Reshaping a nanobody against archaeal ribonuclease P protein component 4

The starting design is a 122-residue nanobody that finds no convincing position on its target, ribonuclease P protein component 4 from Archaea. Every structure here is modelled, and each change in binding is predicted rather than measured.

Target sequence: MKNKSKLKKEVLSTVNNLFKLAEVVSRDNPKLANKYINLARKNAMKVNLKLPRNLKRKFCKHCYSYLVPGKNCRVRMHKSRIIYYCFNCKKYMRFVKR

Starting nanobody: QVQLVESGGGSAQPGGSLRLSCAVSGSISSVNLYGWFRQAPGKQRELVARILKPGGLTNYADSVKGRFTISRDNGWNTVYLQSNSLKPEDSAVYYCNVLSIGSGSSEYYDYWGQGTQVTVSS

Here is the predicted structure of the unmutated complex.
């Protein structure tokens, strides 16, 4: 039986790399960036890996679009929260500032 | 180091076909984005097609969809561009590209071939 902690670390490395690729292609090919995000999510689900907060902020939790502030989403600070508004699905994500 | 060598360029008539090849050698990371770009005289280099290792997910420029196909051998040692229904507008120098993600780093390694000329008659 493989060590699940070691497998999760290997999958996290792949997920991080897919997010880097999504960033590289996001301005020229946003649909491809979204596909990389979906592939990263599928890999994480296979091993029950919870995505870190820094990655959760990079895509819309409602429509899974890769988010580019100023292009397809707006980011605002309101008291102790970071609020993302996705222009694609017109829904909000809210994160507690830490 | 990754090294890239293109071949298969040449002349074609409108409606013809060419198959470009890119031999890839050197160290390979687990995640690579393989691509073909092209540059016509006086224009900026533009994306033609990409294929992702792992998984083989592809992407094409709108101007080549349905006409061009990116593929690779089983070992990812050669990446191909099958260019069908060629138009004079497809005339350009075609470059192979690999974007390789280094382990433990936020940096990307961007490798380019020397290019191969494709000329489609008017």
């Amino acid at each position: 039986m493989k060590n699940k902690s070691k497998l999760k670390k290997e999958v996290l490395s792949t997920v991080n790399n897919l997010f880097k690729l999504a960033e590289v292609v996001s301005r020229d090919n946003p649909k491809l960036a979204n596909k990389y995000i979906n592939l990263a999510r599928k890999n994480a689900m296979k091993v029950n890996l919870k995505l870190p907060r820094n990655l959760k902020r990079k895509f819309c939790k409602h429509c899974y679009s890769y988010l580019v502030p100023g292009k397809n989403c707006r980011v605002r600070m309101h008291k102790s929260r970071i609020i993302y508004y996705c222009f694609n699905c017109k829904k909000y994500m809210r994160f507690v500032k830490r | 180091q990754v090294q890239l060598v293109e071949s298969g360029g040449g002349s074609a008539q409108p409606g013809g076909s060419l198959r470009l090849s890119c031999a890839v050698s050197g160290s390979i990371s687990s995640v690579n984005l393989y691509g073909w770009f092209r540059q016509a005289p006086g224009k900026q280099r533009e994306l033609v097609a990409r294929i992702l290792k792992p998984g083989g997910l592809t992407n094409y420029a709108d101007s080549v969809k349905g006409r061009f196909t990116i593929s690779r051998d089983n070992g990812w040692n050669t990446v191909y561009l099958q260019s069908n229904s060629l138009k004079p507008e497809d005339s350009a120098v075609y470059y192979c590209n690999v974007l390789s993600i280094g382990s433990g780093s936020s940096e990307y390694y961007d490798y380019w071939g020397q290019g191969t000329q494709v000329t489609v008659s008017s």

Residues are numbered sequentially along each chain, not by an antibody scheme. Replacements are always in the nanobody, and each candidate is built from and compared with the incumbent, the best design so far.

1. Q: Asn32 in CDR1 and Pro54 and Asn59 in CDR2 have no defined contacts. What follows from N32Q, P54V and N59D?
A: The predicted effect is positive, and this candidate becomes the incumbent. Val54 packs against target Thr14, Leu18 and Leu39, while Gln32 brushes target Asn17 and Leu21. Asp59 hydrogen-bonds to target Asn29 and rests on Leu32. Hydrophobic and polar anchors plausibly settle the pose together, though no single replacement can be credited.

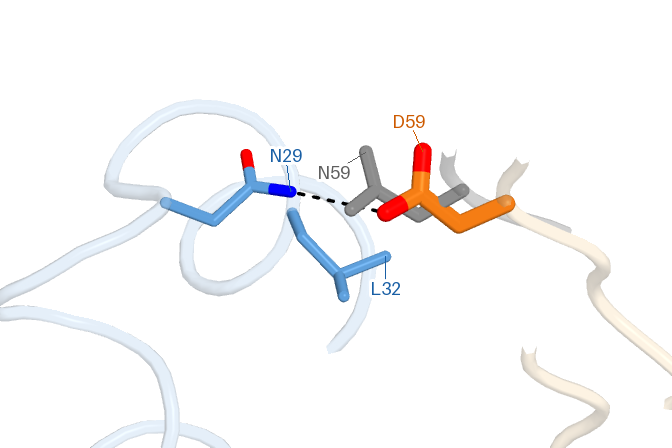
N59D beside target Asn29 and Leu32, with the old side chain gray, the new one orange and target residues blue. Each close-up shows one of several predicted models, with close polar atoms joined by dashes; the description keeps to bonds found in a majority of the models.

2. Q: Tyr108 in CDR3 lies against target Val24. What does Y108L do?
A: It brings a large predicted gain and is kept. Leu108 only grazes target Lys20, Leu21 and Val24, but the nanobody's Gln32 now packs on target Asn17, and its Arg50 gains packing on target Val25 and a salt bridge to Asp28. Removing the ring probably lets the rest of the binder sit closer.

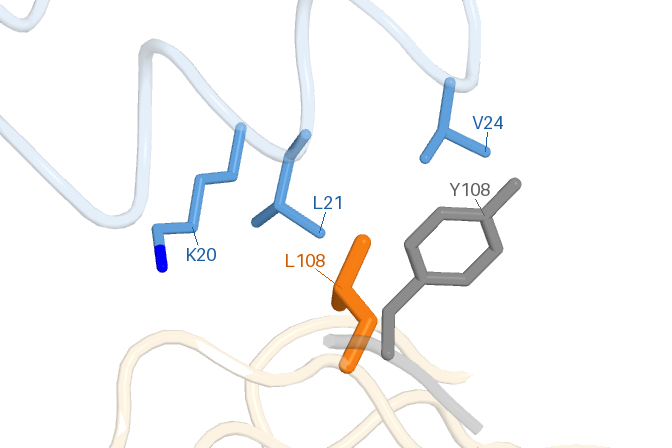
Y108L with target Lys20, Leu21 and Val24.

3. Q: In CDR3, Glu107 has no lasting target contact and Leu108 touches lightly. How do E107D and L108H fare?
A: The calculation strongly disfavors them. Asp107 stays free, His108 packs on target Val24, and CDR3 gains backbone hydrogen bonds to target Lys20. However, the binder's Arg50 loses target Val25 and Asp28, suggesting that CDR3 engages at CDR2's expense.

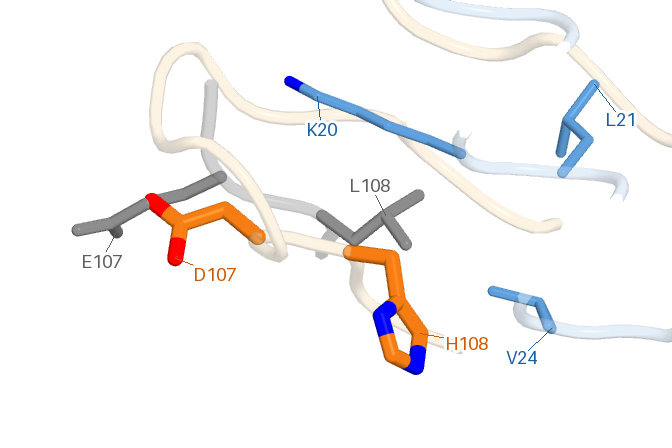
L108H and E107D with target Lys20, Leu21 and Val24.

4. Q: Val54 packs on target Thr14 and Leu39, while Asp59 contacts target Asn29 and Leu32 near the like-charged Asp28. What comes of V54A with D59S?
A: The predicted loss is large, and no reliable pose remains. Shortening both side chains may loosen two anchors at once.

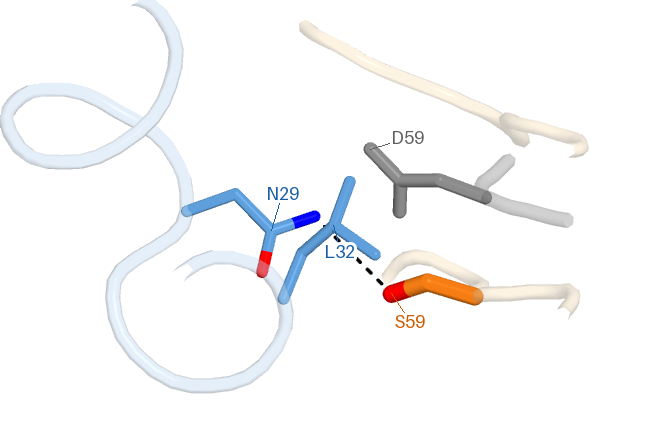
D59S with target Asn29 and Leu32.

5. Q: What if the free Glu107 and the lightly touching Leu108 undergo E107D and L108R?
A: This is a much poorer predicted binder. Asp107 makes no steady contact, and Arg108 forms a salt bridge with target Glu23. The bridge from binder Arg50 to target Asp28 disappears, apparently a costly trade.

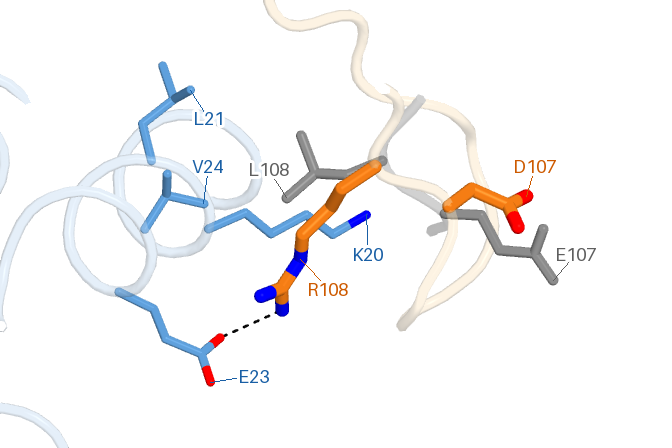
L108R and E107D with target Lys20, Leu21, Glu23 and Val24.

6. Q: Leu108 grazes target Lys20, Leu21 and Val24. What does L108R do alone?
A: The modelled interaction gets much weaker, so arginine does harm even without E107D. It reaches target Glu23 and Val24, but the binder's Arg50 and Ile101 lose packing on target Val25 and Asn17, respectively. The long side chain may shift the nanobody off better contacts.

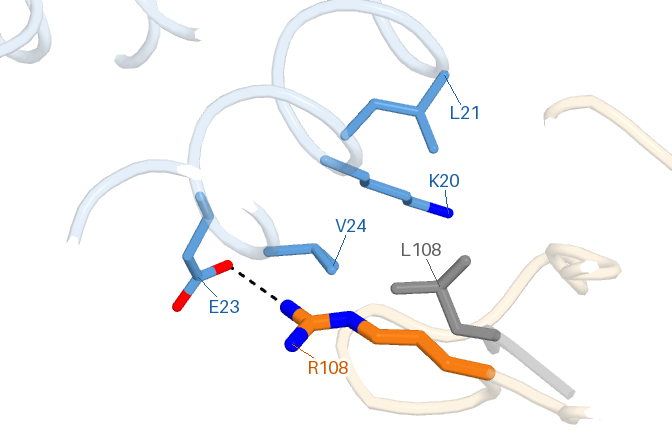
L108R with target Lys20, Leu21, Glu23 and Val24.

7. Q: Leu57 in CDR2 packs on target Lys35 and Tyr36, and Glu107 has no steady partner. What about L57I with E107R?
A: The calculation favors this candidate, making it the incumbent. Ile57 keeps both contacts and adds target Leu39, so its branching may suit this surface. Arg107 finds no lasting partner, but the charge reversal could still contribute.

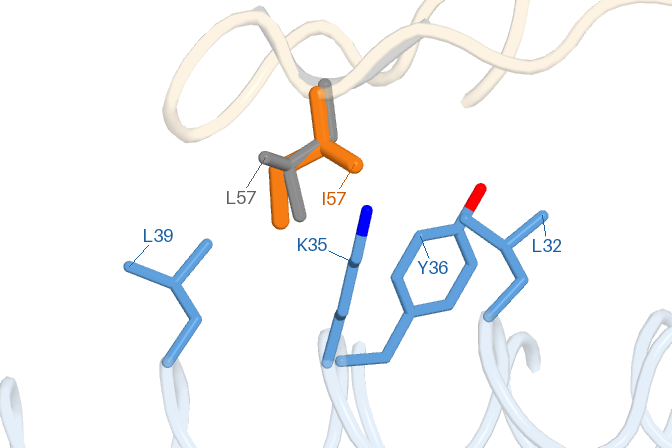
L57I with target Leu32, Lys35, Tyr36 and Leu39.

8. Q: Asp59 hydrogen-bonds to target Asn29, and Leu99 in CDR3 packs on target Leu21. What is the effect of D59N and L99G?
A: The predicted effect is negative. Asn59 keeps the hydrogen bond without the like-charge pairing, but Gly99 has no side chain to cover target Leu21. The binder's Arg50 also loses target Val25, Asp28 and Leu32. Lost packing probably outweighs any charge relief.

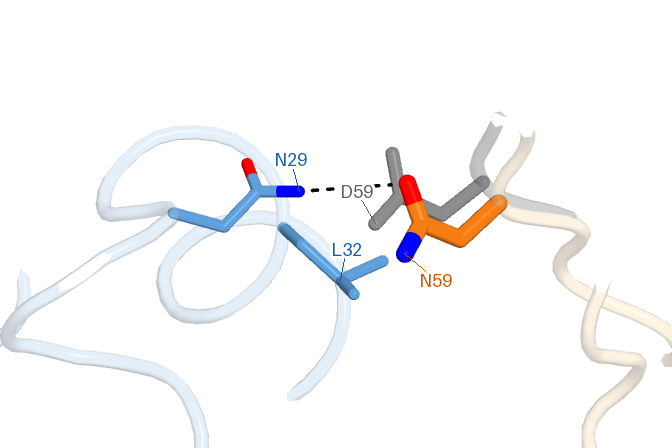
D59N with target Asn29 and Leu32.

9. Q: Ile101 in CDR3 rests on target Asn17 and Lys20. Does I101V matter?
A: Predicted binding is essentially unchanged, and the incumbent stays. Val101 merely brushes target Asn17, while binder Leu108 settles onto target Leu21, perhaps compensating.

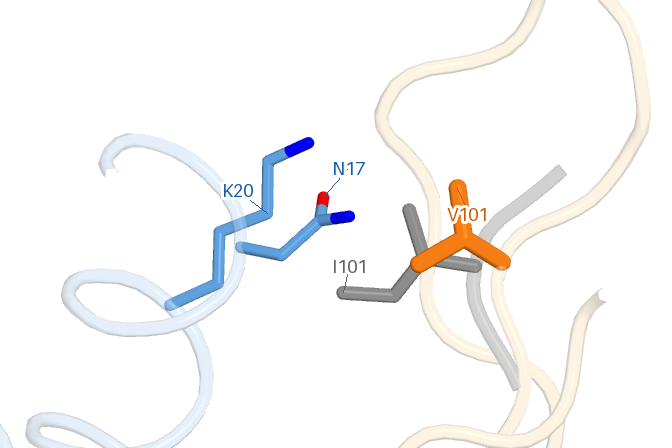
I101V with target Asn17 and Lys20.

10. Q: Ile57 packs on target Lys35, Tyr36 and Leu39, and Leu108 skims target Leu21 and Val24. How do I57V and L108V compare?
A: They give a predicted loss. Val108 packs on target Val24, but Val57 hardly reaches its neighbors, and binder Arg50 loses target Val25 and Leu32. Valine may be too short at 57.

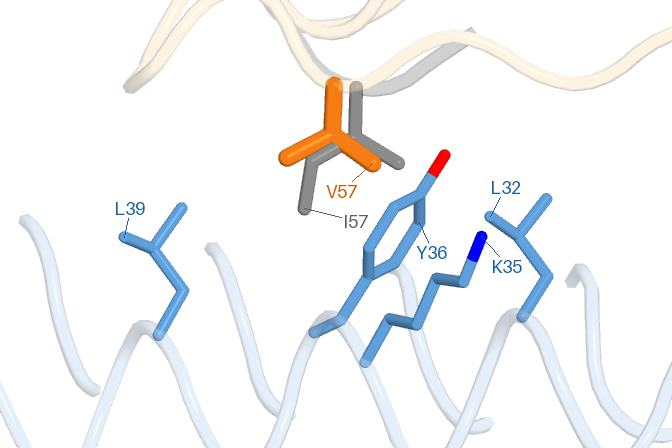
I57V with target Leu32, Lys35, Tyr36 and Leu39.

11. Q: Ile57 covers target Lys35, Tyr36 and Leu39, and Asp59 meets target Asn29 and Leu32. What happens with I57V and D59S?
A: The predicted effect is strongly negative. Ser59 keeps both contacts, but Val57 misses target Leu39 and binder Arg50 loses target Leu32. Thinner packing is a possible cause, though these small changes hardly explain so large a drop.

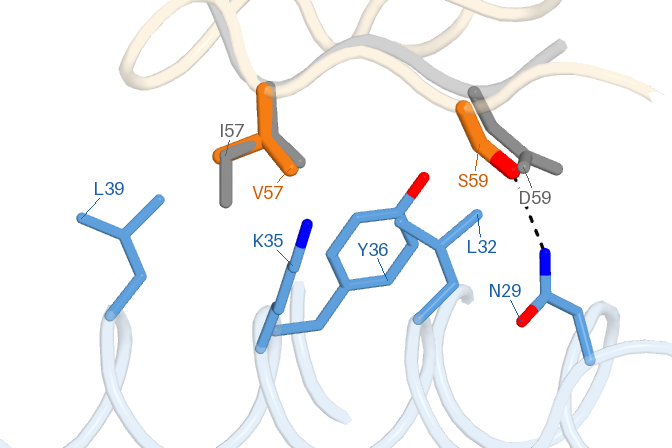
I57V and D59S with target Asn29, Leu32, Lys35, Tyr36 and Leu39.

12. Q: Leu99 packs on target Leu21, and Leu108 skims target Leu21 and Val24. What do L99Y and L108F bring?
A: The result is a poorer predicted binder. Tyr99 lies on target Val24, and Phe108 on target Asn17, Lys20 and Leu21. The binder's Gln32 and Ile101 lose packing on those last three residues, so the rings seem to displace existing contacts.

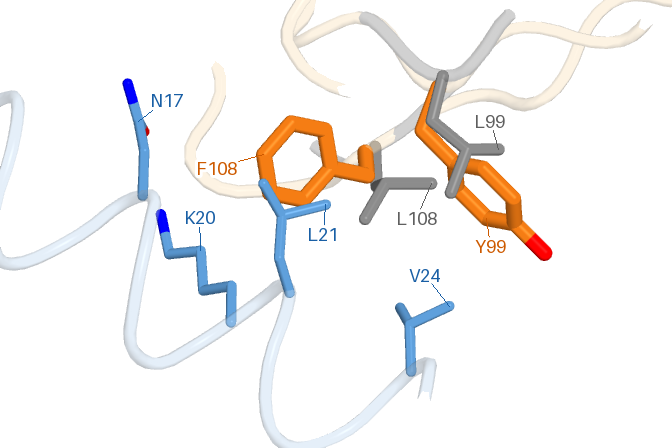
L108F and L99Y with target Asn17, Lys20, Leu21 and Val24.

13. Q: Ile57 reaches target Lys35, Tyr36 and Leu39, Asp59 bonds to target Asn29, and CDR3's Gly102 has no steady contact. What of I57L, D59N and G102L?
A: A large predicted loss follows. Leu57 gives up target Leu39, Asn59 keeps its hydrogen bond, and Leu102 finds no partner. Binder Arg50 loses its packing and salt bridge, as with the earlier D59N, hinting that Asp59 helps position it.

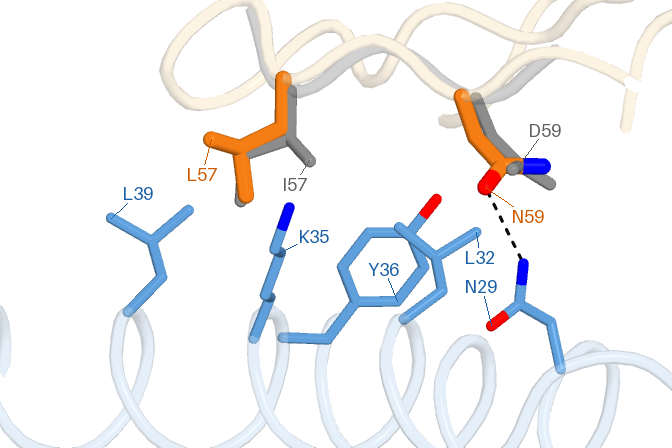
I57L and D59N with target Asn29, Leu32, Lys35, Tyr36 and Leu39.

14. Q: Leu52 in CDR2 packs on target Leu18 and Tyr36, Ile57 on target Lys35, Tyr36 and Leu39, and Ile101 on target Asn17 and Lys20. How do L52T, I57W and I101T fare?
A: They are heavily disfavored by the calculation, which finds no dependable pose. The threonines remove hydrophobic surface and tryptophan may crowd the site, but their effects cannot be separated.

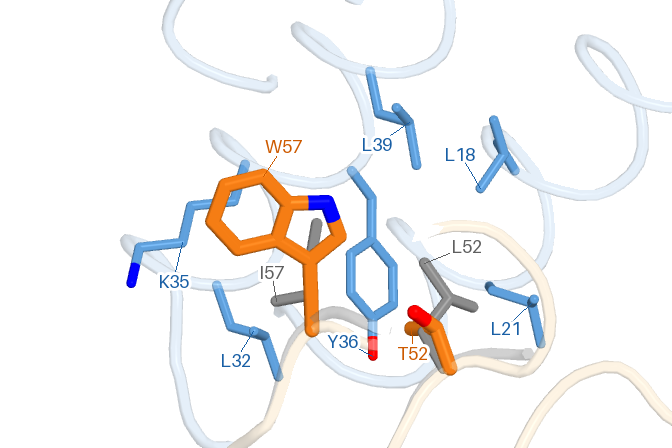
I57W and L52T, laid onto the earlier design's pose, with target Leu18, Leu21, Leu32, Lys35, Tyr36 and Leu39.

15. Q: Leu52 contacts target Leu18 and Tyr36, Val54 contacts target Thr14 and Leu39, and CDR3's Ser106 makes a backbone hydrogen bond with target Lys20. What follows from L52V, V54I and S106E?
A: The modelled interaction becomes far weaker, and the pose changes. Val52 now packs on target Val24, Ile54 grazes target Val24 and Val25, and Glu106 has no steady contact. The original fit may depend on side-chain shape as well as hydrophobicity.

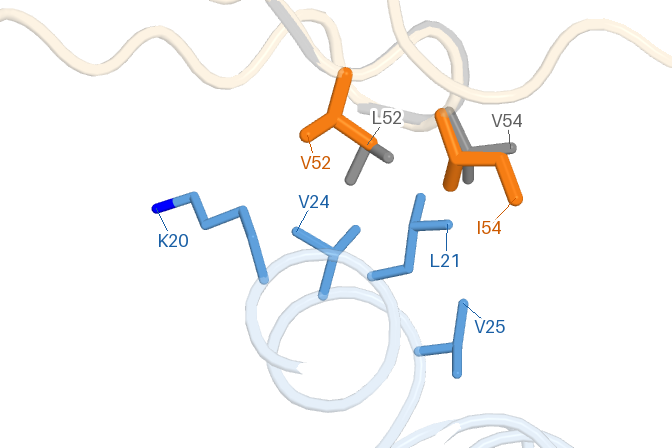
L52V and V54I, with the old binder laid onto the new pose, beside target Lys20, Leu21, Val24 and Val25.

16. Q: Leu33 in CDR1 brushes target Leu21, Val25 and Tyr36, Asp59 bonds to target Asn29, and Leu108 skims target Leu21 and Val24. What do L33I, D59N and L108R do?
A: The predicted loss is severe, and the pose becomes uncertain. L108R already does harm alone, so little can be concluded about the other replacements.

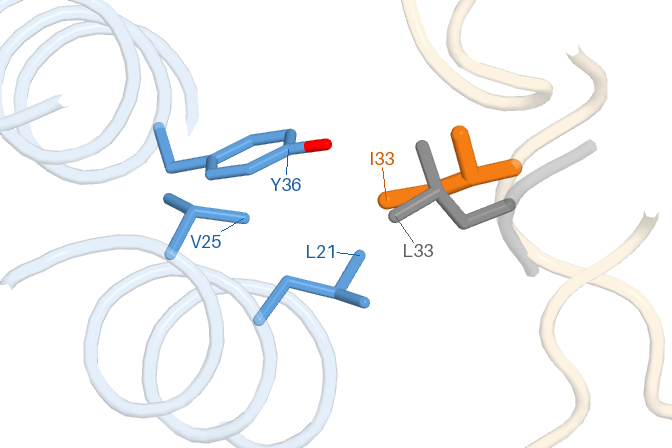
L33I with target Leu21, Val25 and Tyr36.

17. Q: Arg50 in CDR2 packs on target Val25 and Leu32 and pairs with Asp28, while Leu108 skims target Leu21 and Val24. What about R50K with L108F?
A: This is a far poorer predicted binder. Lys50 forms no salt bridge and only grazes target Val25, Leu32 and Tyr36. Phe108 packs on target Lys20, Leu21 and Val24, but the binder's Ile101 loses target Asn17 and its Ser106 loses the bond to target Lys20. Lysine may lack arginine's reach, and the ring may also interfere.

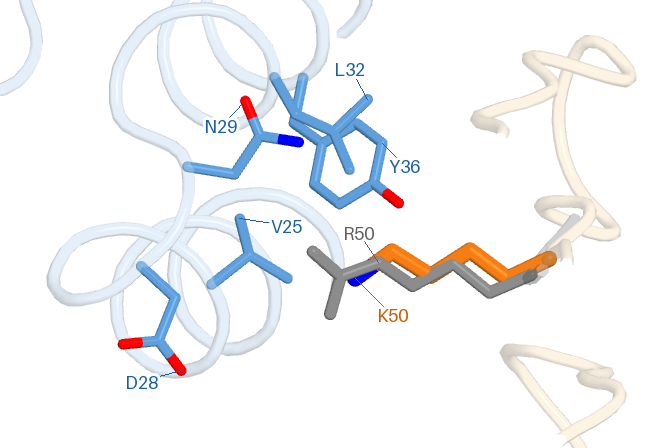
R50K with target Val25, Asp28, Asn29, Leu32 and Tyr36.

The best design is candidate 7, carrying N32Q, P54V, L57I, N59D, E107R and Y108L. It is a far better predicted binder than the start, with a confidently modelled interface.

Final nanobody: QVQLVESGGGSAQPGGSLRLSCAVSGSISSVQLYGWFRQAPGKQRELVARILKVGGITDYADSVKGRFTISRDNGWNTVYLQSNSLKPEDSAVYYCNVLSIGSGSSRLYDYWGQGTQVTVSS

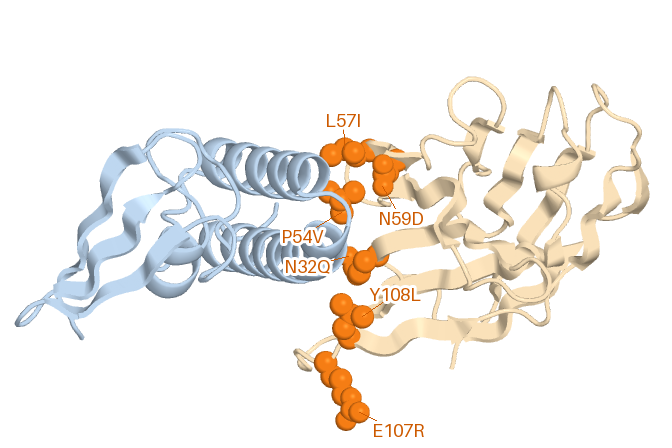
The final complex, with the target pale blue, the binder pale orange and side chains that differ from the start as orange spheres.

On this largely helical site, the predictions favor aliphatic side chains at binder Leu52, Val54 and Ile57, covering target Thr14, Leu18, Lys35, Tyr36 and Leu39. They favor Arg50 pairing with target Asp28 and packing on Val25 and Leu32, alongside binder Asp59 hydrogen-bonding to target Asn29. The binder's Gln32, Leu99, Ile101 and Ser106 backbone cover target Asn17, Lys20 and Leu21, and valine is tolerated at 101. Position 108 does best with a lightly touching leucine.

The calculations argue against arginine or rings at 108, against shrinking the CDR2 anchors, and against new contacts that cost Arg50 its own. Much of this evidence comes from combined replacements, so the preferences at most individual positions remain inferences.